# Minibinder variants against an AB hydrolase-1 domain-containing protein

The target is an AB hydrolase-1 domain-containing protein from Actinomycetota, possibly one domain of it.

Target sequence: MERGLPNRWLVGWSFGTELALMYGAVEPVASQVEGAVLLSPPLHRATDVHLKEWAASGKPLTVLVPEHDDYLQPAEAAERFSLVPQARVVGIDGAKHLWVGEKYAARVLDEIVDDVTEAGAGPHGLPRQWAGPVATA

Starting binder: GVHLPLANGKPLPFGIILVLKTKDPKVRRELRRELRKAFIAMRKAVEASGGDVSEKETKEAARVLIESLEEIRKQQ

This is the structural model for those sequences.
């Protein structure tokens, strides 16, 4: 009956991001979803209440925001998603709402793969520039 | 694996998919190819929707998403 272990990620694009935000951190979806990747979120329907529910869930949330999106651009997205402390909000220079262009498609695919692969490592998989243990000054 | 939520055997008219987490790095390239196909399908859905859907359509999409999650769980 129940397989209690969430091993699914939601990937939403445009209006699909609204579904992920509005439903992904509440039951019956929450117990089956580990995290989400949002492509070009417009934030037309999802409210501060939905964002706070994501925050309370502690689930990872990757938000990819095109620099030249017509709806929500990176600076405002960073402000709106500040309600979700665990959210990783990344602005992508030159990109537009539909991510047209091979380099933009490739970036989106790599981000999704990095989030859902075994490494569980930081974004973009292995050759990430996470230096070793952080030295403090 | 990549899974597109279906309504009556047809993909939702929205850009949303379910991706199964994997711990096997050897399948990374294969997963990326699957995701590319899904990415193309999602883009078509986003283009067709125009980004504006009713509250009724939103609730129906949520219902289909929930049903798809349940169906996938039963098969695993």
């Amino acid at each position: 009956m129940e397989r209690g272990l969430p091993n699914r990620w939601l990937v939403g694009w445009s209006f699909g991001t609204e579904l992920a935000l509005m439903y992904g951190a509440v039951e019956p979806v929450a117990s089956q979803v580990e995290g989400a990747v949002l492509l070009s979120p417009p934030l037309h329907r999802a409210t501060d209440v939905h964002l706070k529910e994501w925050a309370a869930s502690g689930k990872p949330l990757t938000v990819l925001v095109p620099e030249h999106d017509d709806y929500l651009q990176p600076a405002e997205a960073a402000e709106r998603f500040s309600l979700v402390p665990q959210a990783r909000v990344v602005g992508i220079d030159g990109a537009k709402h539909l991510w047209v262009g091979e380099k933009y498609a490739a970036r989106v695919l790599d981000e999704i793969v990095d989030d859902v692969t075994e490494a569980g490592a930081g974004p973009h998989g292995l050759p990430r520039q996470w230096a070793g243990p952080v030295a403090t000054a | 694996g990549v899974h597109l939520p279906l309504a009556n055997g047809k993909p939702l008219p929205f850009g949303i998919i379910l991706v199964l987490k994997t711990k096997d790095p050897k399948v990374r390239r294969e997963l990326r190819r699957e995701l590319r196909k899904a990415f193309i399908a999602m883009r078509k859905a986003v283009e067709a929707s125009g980004g504006d859907v009713s509250e009724k359509e939103t609730k129906e999409a949520a219902r289909v998403l929930i049903e798809s999650l349940e169906e996938i769980r039963k098969q695993q």

All structures and effects on binding described here come from computation, not experiment.

## Arginine 36 to histidine, glutamine 76 to methionine

Each variant is built on and compared with the reference, the best design so far, initially the starting binder. Its Arg36, in the first helix, forms a salt bridge with target Glu102 and rests against Leu109. Its terminal Gln76 grazes target Asn7 and Arg8.

Predicted affinity is about the same, and the reference stays. His36 keeps only the Leu109 contact, while Met76 remains peripheral. The salt bridge appears dispensable.

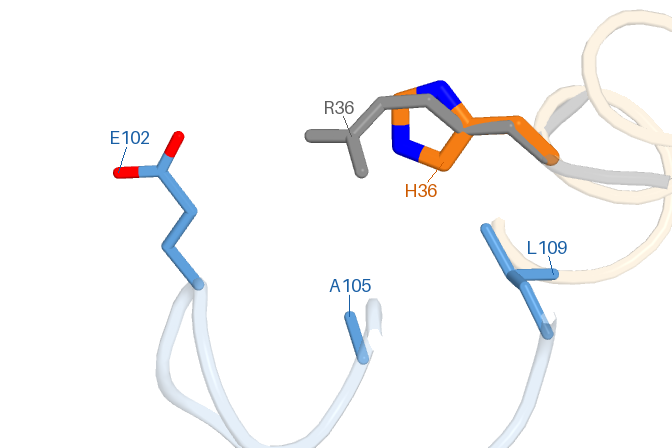
Arginine 36 to histidine near target Glu102, Ala105 and Leu109, with the old side chain gray, the new one orange and target residues blue. Throughout, dashed lines are the polar contacts of just the one model drawn; the text goes by what most predictions agree on, which may be fewer bonds.

## Phenylalanine 14 to isoleucine, glutamine 76 to aspartate

Binder Phe14, in the second strand, lies against target Phe15, while Gln76 makes only glancing contact.

The variant is predicted to bind about as well and is not kept. Ile14 reaches target Phe15 and Leu19, so a branched hydrophobic side chain seems an adequate substitute. Asp76 touches target Leu5 and pairs with Arg8, but a salt bridge at a chain end may be too exposed to matter.

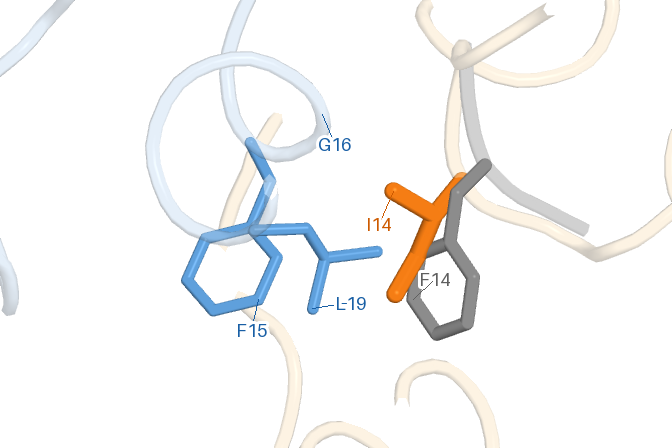
Phenylalanine 14 to isoleucine beside target Phe15, Gly16 and Leu19.

## Isoleucine 17 to valine, valine 19 to isoleucine

Binder Ile17 and Val19 form backbone hydrogen bonds with target Val11 and Trp9, respectively, extending the target's sheet. Their side chains meet target Val11 and Val116.

The modelled interface is no better or worse, so the reference stands. Both backbone bonds survive, and Ile19 also touches target Val11. Moving one methyl group between strand-friendly residues probably changes little.

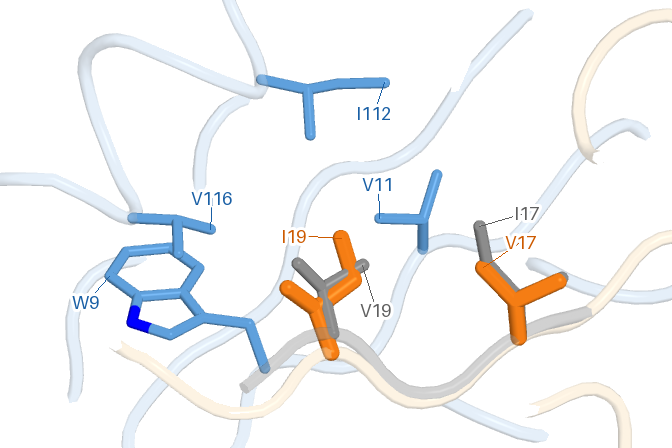
Isoleucine 17 to valine and valine 19 to isoleucine, with target Trp9, Val11, Ile112 and Val116.

## Leucine 20 to arginine, arginine 36 to asparagine

Binder Leu20, just past the strand, leans on target Arg8. Binder Arg36 contacts target Glu102 and Leu109.

There is no clear predicted gain or loss, and neither mutation is kept. Arg20 still lies against target Arg8 despite their like charges, perhaps because solvent screens them. Asn36 retains Leu109, and losing the salt bridge again seems tolerable.

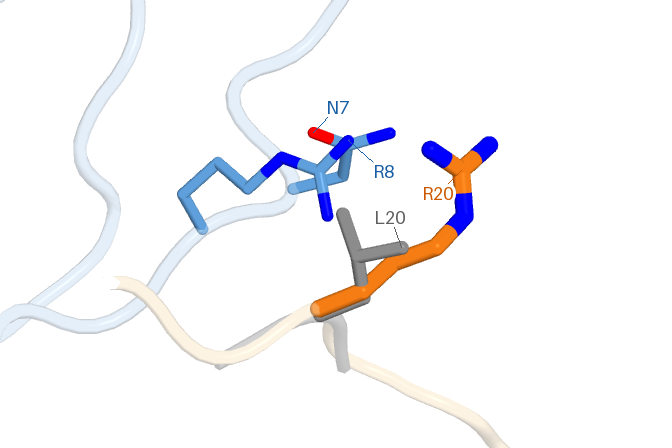
Leucine 20 to arginine next to target Asn7 and Arg8.

## Arginine 28 to leucine, leucine 65 to proline

Binder Arg28, in the first helix, touches target Val113 and forms a salt bridge with Asp114. Binder Leu65, in the second helix, contacts target Leu10.

Predicted affinity falls sharply, and the variant is discarded. Leu28 trades its partners for target Thr117, and Pro65 has no stable contact. Proline lacks the amide hydrogen that a helix needs, making it the likelier cause, though the two effects are not separated.

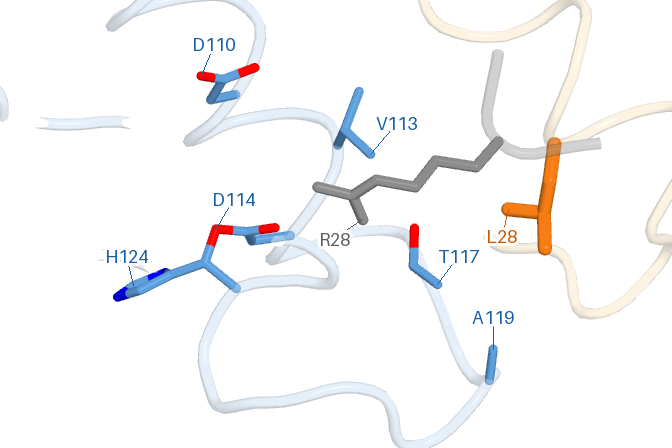
Arginine 28 to leucine, with target Asp110, Val113, Asp114 and Thr117 among the residues drawn.

## Valine 19 to threonine, lysine 59 to threonine

Binder Val19 pairs with the backbone of target Trp9 and touches Val116. Lys59, in the binder's second helix, brushes target Tyr23.

Predicted affinity holds level, leaving the reference in place. Thr19 hydrogen-bonds to target Arg8, and Thr59 makes no lasting contact. The pose shifts, with binder residues 14, 16 and 18 now bonding to the backbone of target Trp13, Val11 and Trp9. The new pairing may compensate for the old.

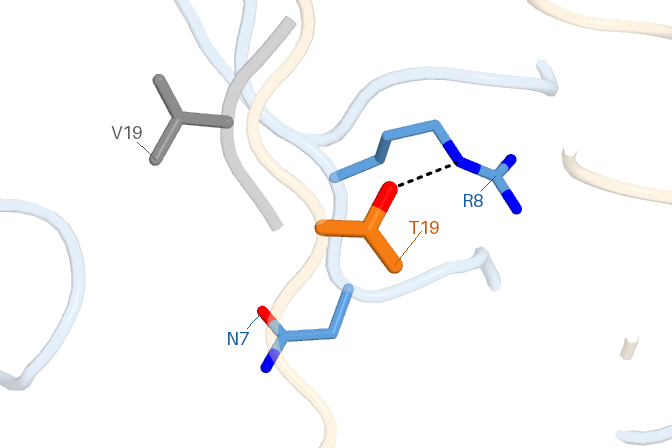
Valine 19 to threonine near target Asn7 and Arg8, with the old binder superposed on the new pose.

## Phenylalanine 39 to histidine, alanine 62 to valine

Phe39, in the binder's first helix, sits among target Trp13, Trp99, Ala105, Val108 and Leu109. Ala62, in its second, meets target Tyr23.

The result is a predicted tie, and the reference is unchanged. His39 keeps all those neighbours except Leu109 and hydrogen-bonds to Trp13, suggesting that a polar ring also fits. Val62 stays on Tyr23. Binder Arg43 loses its bonds to the backbone of target Leu98 and Trp99, possibly offset by new strand contacts.

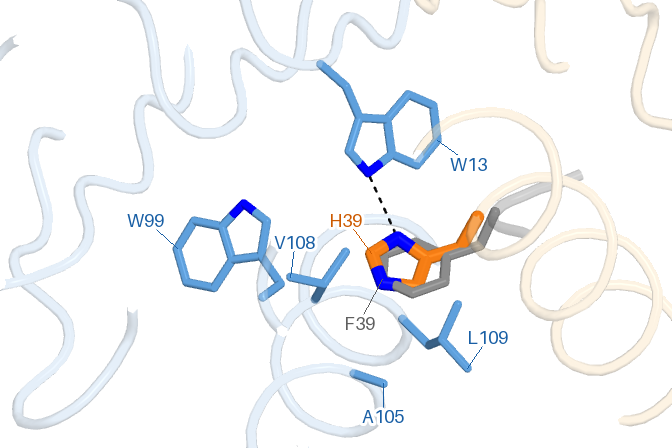
Phenylalanine 39 to histidine among target Trp13, Trp99, Ala105, Val108 and Leu109.

## Valine 19 to phenylalanine, lysine 21 to phenylalanine

Binder Val19 contacts target Trp9 and Val116. Lys21, in the same binder loop, bonds to the backbone of target Asn7, touches Val116 and forms a salt bridge with Glu34.

Predicted affinity barely moves, so both mutations are dropped. Both residues keep their backbone bonds, with Phe19 against target Val11 and Phe21 against Trp9 and Val116. Aromatic packing may simply balance the lost salt bridge.

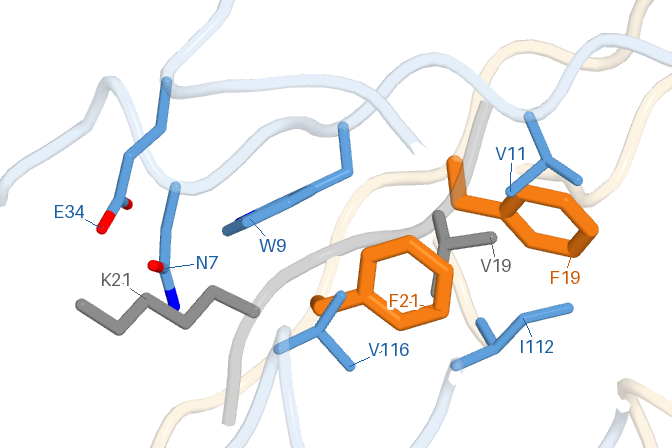
Valine 19 and lysine 21 to phenylalanine, with target Asn7, Trp9, Val11, Glu34, Ile112 and Val116.

## Glycine 15 to valine, glycine 51 to leucine

Gly15, in the binder strand, hydrogen-bonds to the backbone of target Trp13. Gly51, in the loop between the binder's helices, only skims target His44.

This variant is predicted to bind better and becomes the reference. Leu51 nestles against target Phe15, Pro42, His44 and Tyr71. The pose shifts and the strand slides by two residues, so Val15 takes over from binder Ile17 in pairing with and resting on target Val11. Both mutations add nonpolar surface where there was no side chain, and either or both could account for the gain.

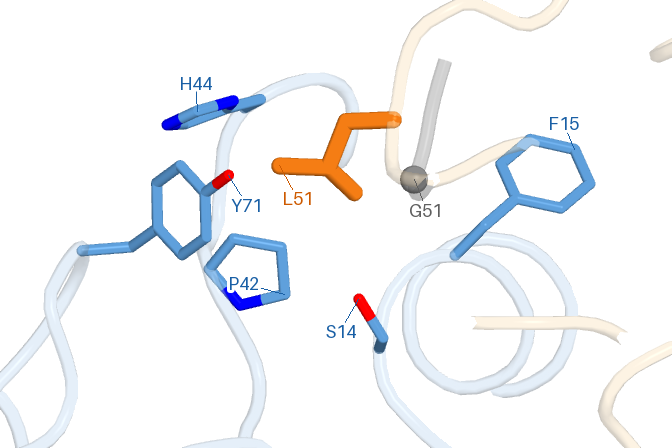
Glycine 51 to leucine beside target Ser14, Phe15, Pro42, His44 and Tyr71.

## Arginine 32 to glutamine, arginine 73 to tyrosine

Arg32, in the binder's first helix, lies across target Leu109 and Val113 and forms a salt bridge with Asp110. Arg73, late in its second helix, lightly touches target Arg8 and Gln32.

The predicted loss is large, and the variant is set aside. Binder Gln32 hydrogen-bonds to Asp110 and keeps Val113 but misses Leu109. Tyr73 rests on target Arg8. Losing arginine's charge and reach at position 32 is a plausible cause, although position 73 may contribute.

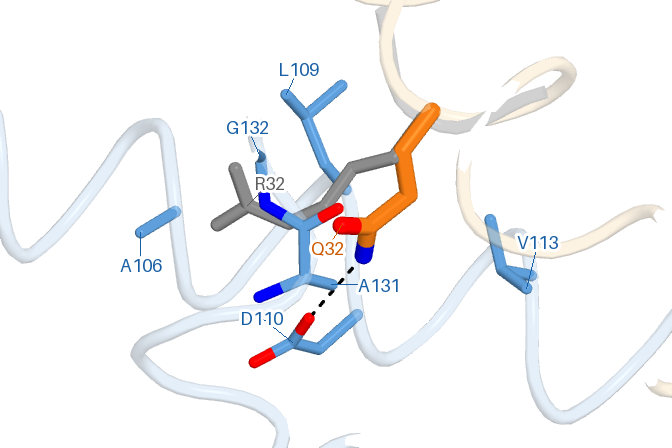
Arginine 32 to glutamine, with target Ala106, Leu109, Asp110 and Val113 among the residues drawn.

## Glutamate 70 to aspartate, arginine 73 to glutamine

Both residues sit in the binder's second helix, at the interface's edge. Glu70 grazes target Gln32, and Arg73 grazes target Arg8 and Gln32.

Predicted affinity is lower, so the reference remains. Both replacements make similarly faint contacts, which do not explain the loss. Elsewhere, binder Leu51 loses target His44 and binder Arg28 loses a hydrogen bond to target Thr117. Aspartate's poorer helix propensity might also matter.

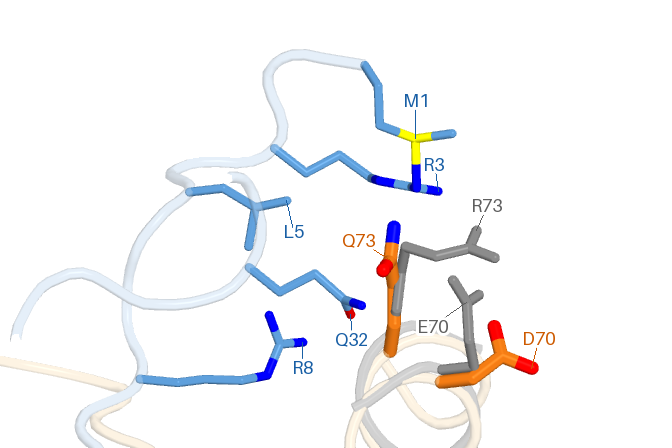
Glutamate 70 to aspartate and arginine 73 to glutamine, with target Met1, Arg3, Leu5, Arg8 and Gln32.

## Arginine 36 to isoleucine, leucine 69 to asparagine

Binder Arg36 still contacts target Glu102 and Leu109. Leu69, in the binder's second helix, covers target Val29 and Val33.

The modelled interface deteriorates markedly, and the variant is rejected. Ile36 keeps Leu109. Asn69 leaves both valines, instead hydrogen-bonding to target Arg8 and touching Gln32. Since position 36 has tolerated other residues, the likelier cause is a polar amide replacing leucine on a hydrophobic patch.

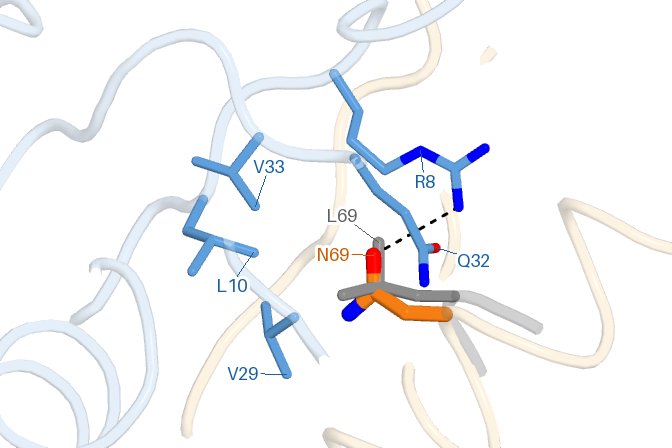
Leucine 69 to asparagine, with target Arg8, Leu10, Val29, Gln32 and Val33.

## Phenylalanine 14 to asparagine, leucine 31 to histidine

In the current reference, binder Phe14 rests on target Leu19, and Leu31, in the first helix, on target Val113.

The variant is predicted to bind worse and is not kept. Asn14 touches target Phe15 and bonds to the backbone of Gly16, while His31 only brushes target Val113 and Val116. Binder Ile17 returns to pairing with target Val11. Both mutations replace hydrophobic contacts with more polar groups, so either may be responsible.

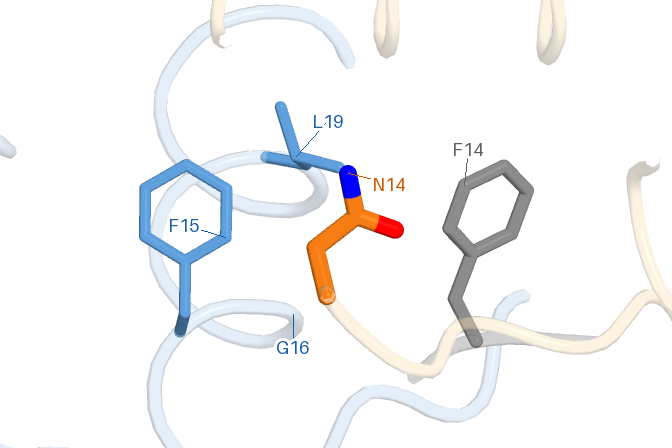
Phenylalanine 14 to asparagine near target Phe15, Gly16 and Leu19, with the old binder superposed on the new pose.

## Leucine 65 to histidine, isoleucine 66 to glutamate

In the binder's second helix, Leu65 now sits loosely near target Leu10, Leu19 and Tyr23, while Ile66 contacts target Pro28.

Predicted affinity falls, and the reference is retained. His65 meets target Leu10 and Val29, and Glu66 stays on Pro28. Contact persists, so the cost probably comes from shielding polar or charged groups from water against a nonpolar surface.

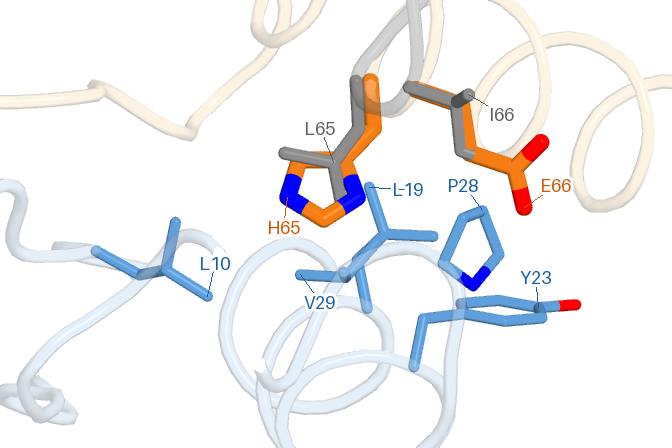
Leucine 65 to histidine and isoleucine 66 to glutamate, with target Leu10, Leu19, Tyr23, Pro28 and Val29.

## Phenylalanine 14 to tyrosine, leucine 18 to serine

On the binder strand, Phe14 contacts target Leu19 and Leu18 contacts target Arg8.

The pair gives a predicted gain and becomes the reference. Tyr14 keeps a ring on Leu19, Ser18 only skims target Asn7 and Arg8, and binder Leu65 settles against target Leu10. Serine may suit these polar surroundings better than leucine, but the contacts do not clearly explain the gain or assign it to one mutation.

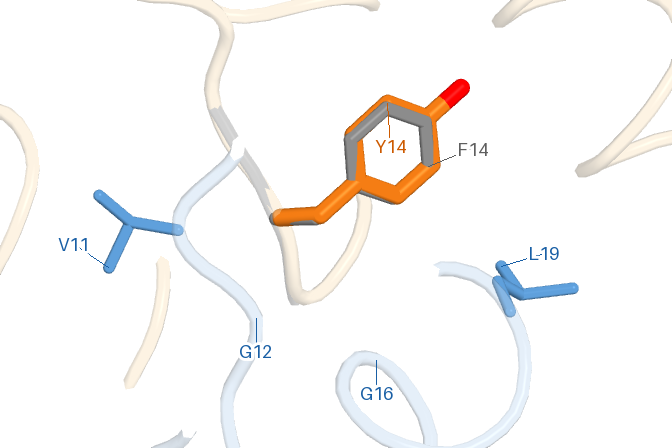
Phenylalanine 14 to tyrosine, with target Val11, Gly12, Gly16 and Leu19.

## Arginine 28 to serine, arginine 36 to isoleucine

Binder Arg28 now lies against target Val113 and Thr117, hydrogen-bonds to Thr117 and forms salt bridges with Asp114 and Glu118. Binder Arg36 contacts target Glu102 and Leu109.

Predicted affinity is essentially unchanged, and the reference stays. Both replacements make only faint contact, and the salt bridges disappear. These charge pairs apparently add little, which also points to Pro65 and Asn69 as the causes of the earlier losses in which they featured.

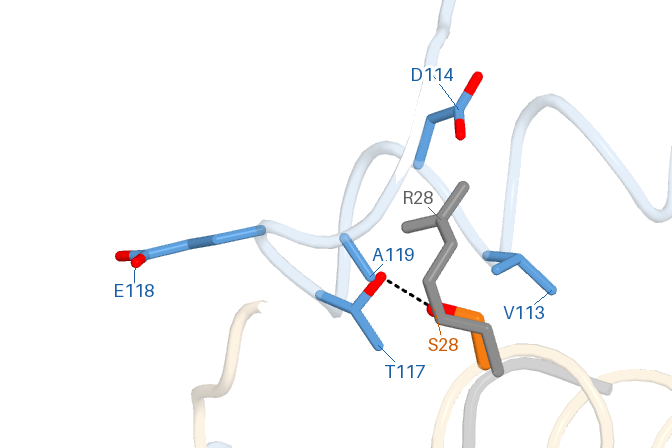
Arginine 28 to serine, with target Val113, Asp114, Thr117, Glu118 and Ala119.

## Final design

The best design carries four mutations: phenylalanine 14 to tyrosine, glycine 15 to valine, leucine 18 to serine and glycine 51 to leucine. Its predicted affinity is far higher than the starting binder's, and its interface is modelled with confidence.

Final sequence: GVHLPLANGKPLPYVIISVLKTKDPKVRRELRRELRKAFIAMRKAVEASGLDVSEKETKEAARVLIESLEEIRKQQ

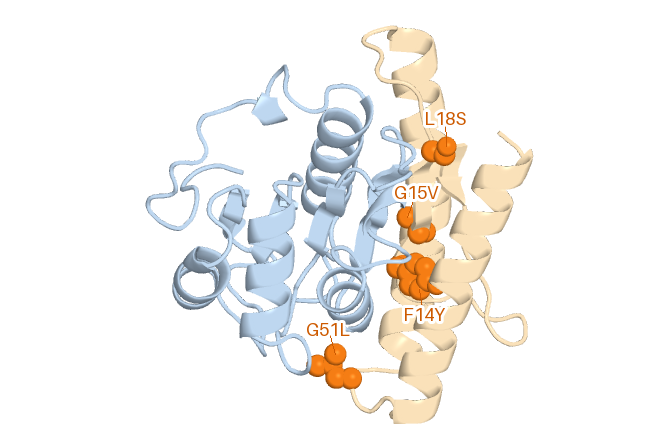
The final complex, with the target pale blue, the binder pale orange and the mutated side chains as orange spheres.

## What the target wants from a binder

The predictions favor a strand that extends the target's sheet, flanked by helices covering its hydrophobic surfaces. Binder Pro13, Val15, Ile17 and Val19 pair with the backbone of target Trp13, Val11, Trp9 and Asn7. The preferred side chains are a sizeable, largely nonpolar one at binder position 14 over target Leu19, valine at 15, and leucine at 51 against target Phe15, Pro42, His44 and Tyr71. Serine suits position 18. Because mutations came in pairs, individual contributions remain inferences.

On the helices, the predictions favor hydrophobic residues at binder positions 31, 65, 66 and 69, and a ring at 39 beside target Trp13. Arginine looks worth keeping at binder position 32, opposite target Asp110, and more tentatively at 73. Binder positions 19, 20, 21, 28, 36 and 76 appear tolerant, and several of their salt bridges look optional.

The changes to avoid, by these predictions, are proline within the second helix and polar replacements for the side chains facing target Leu10, Leu19, Pro28, Val29 and Val33, even when they bring new hydrogen bonds.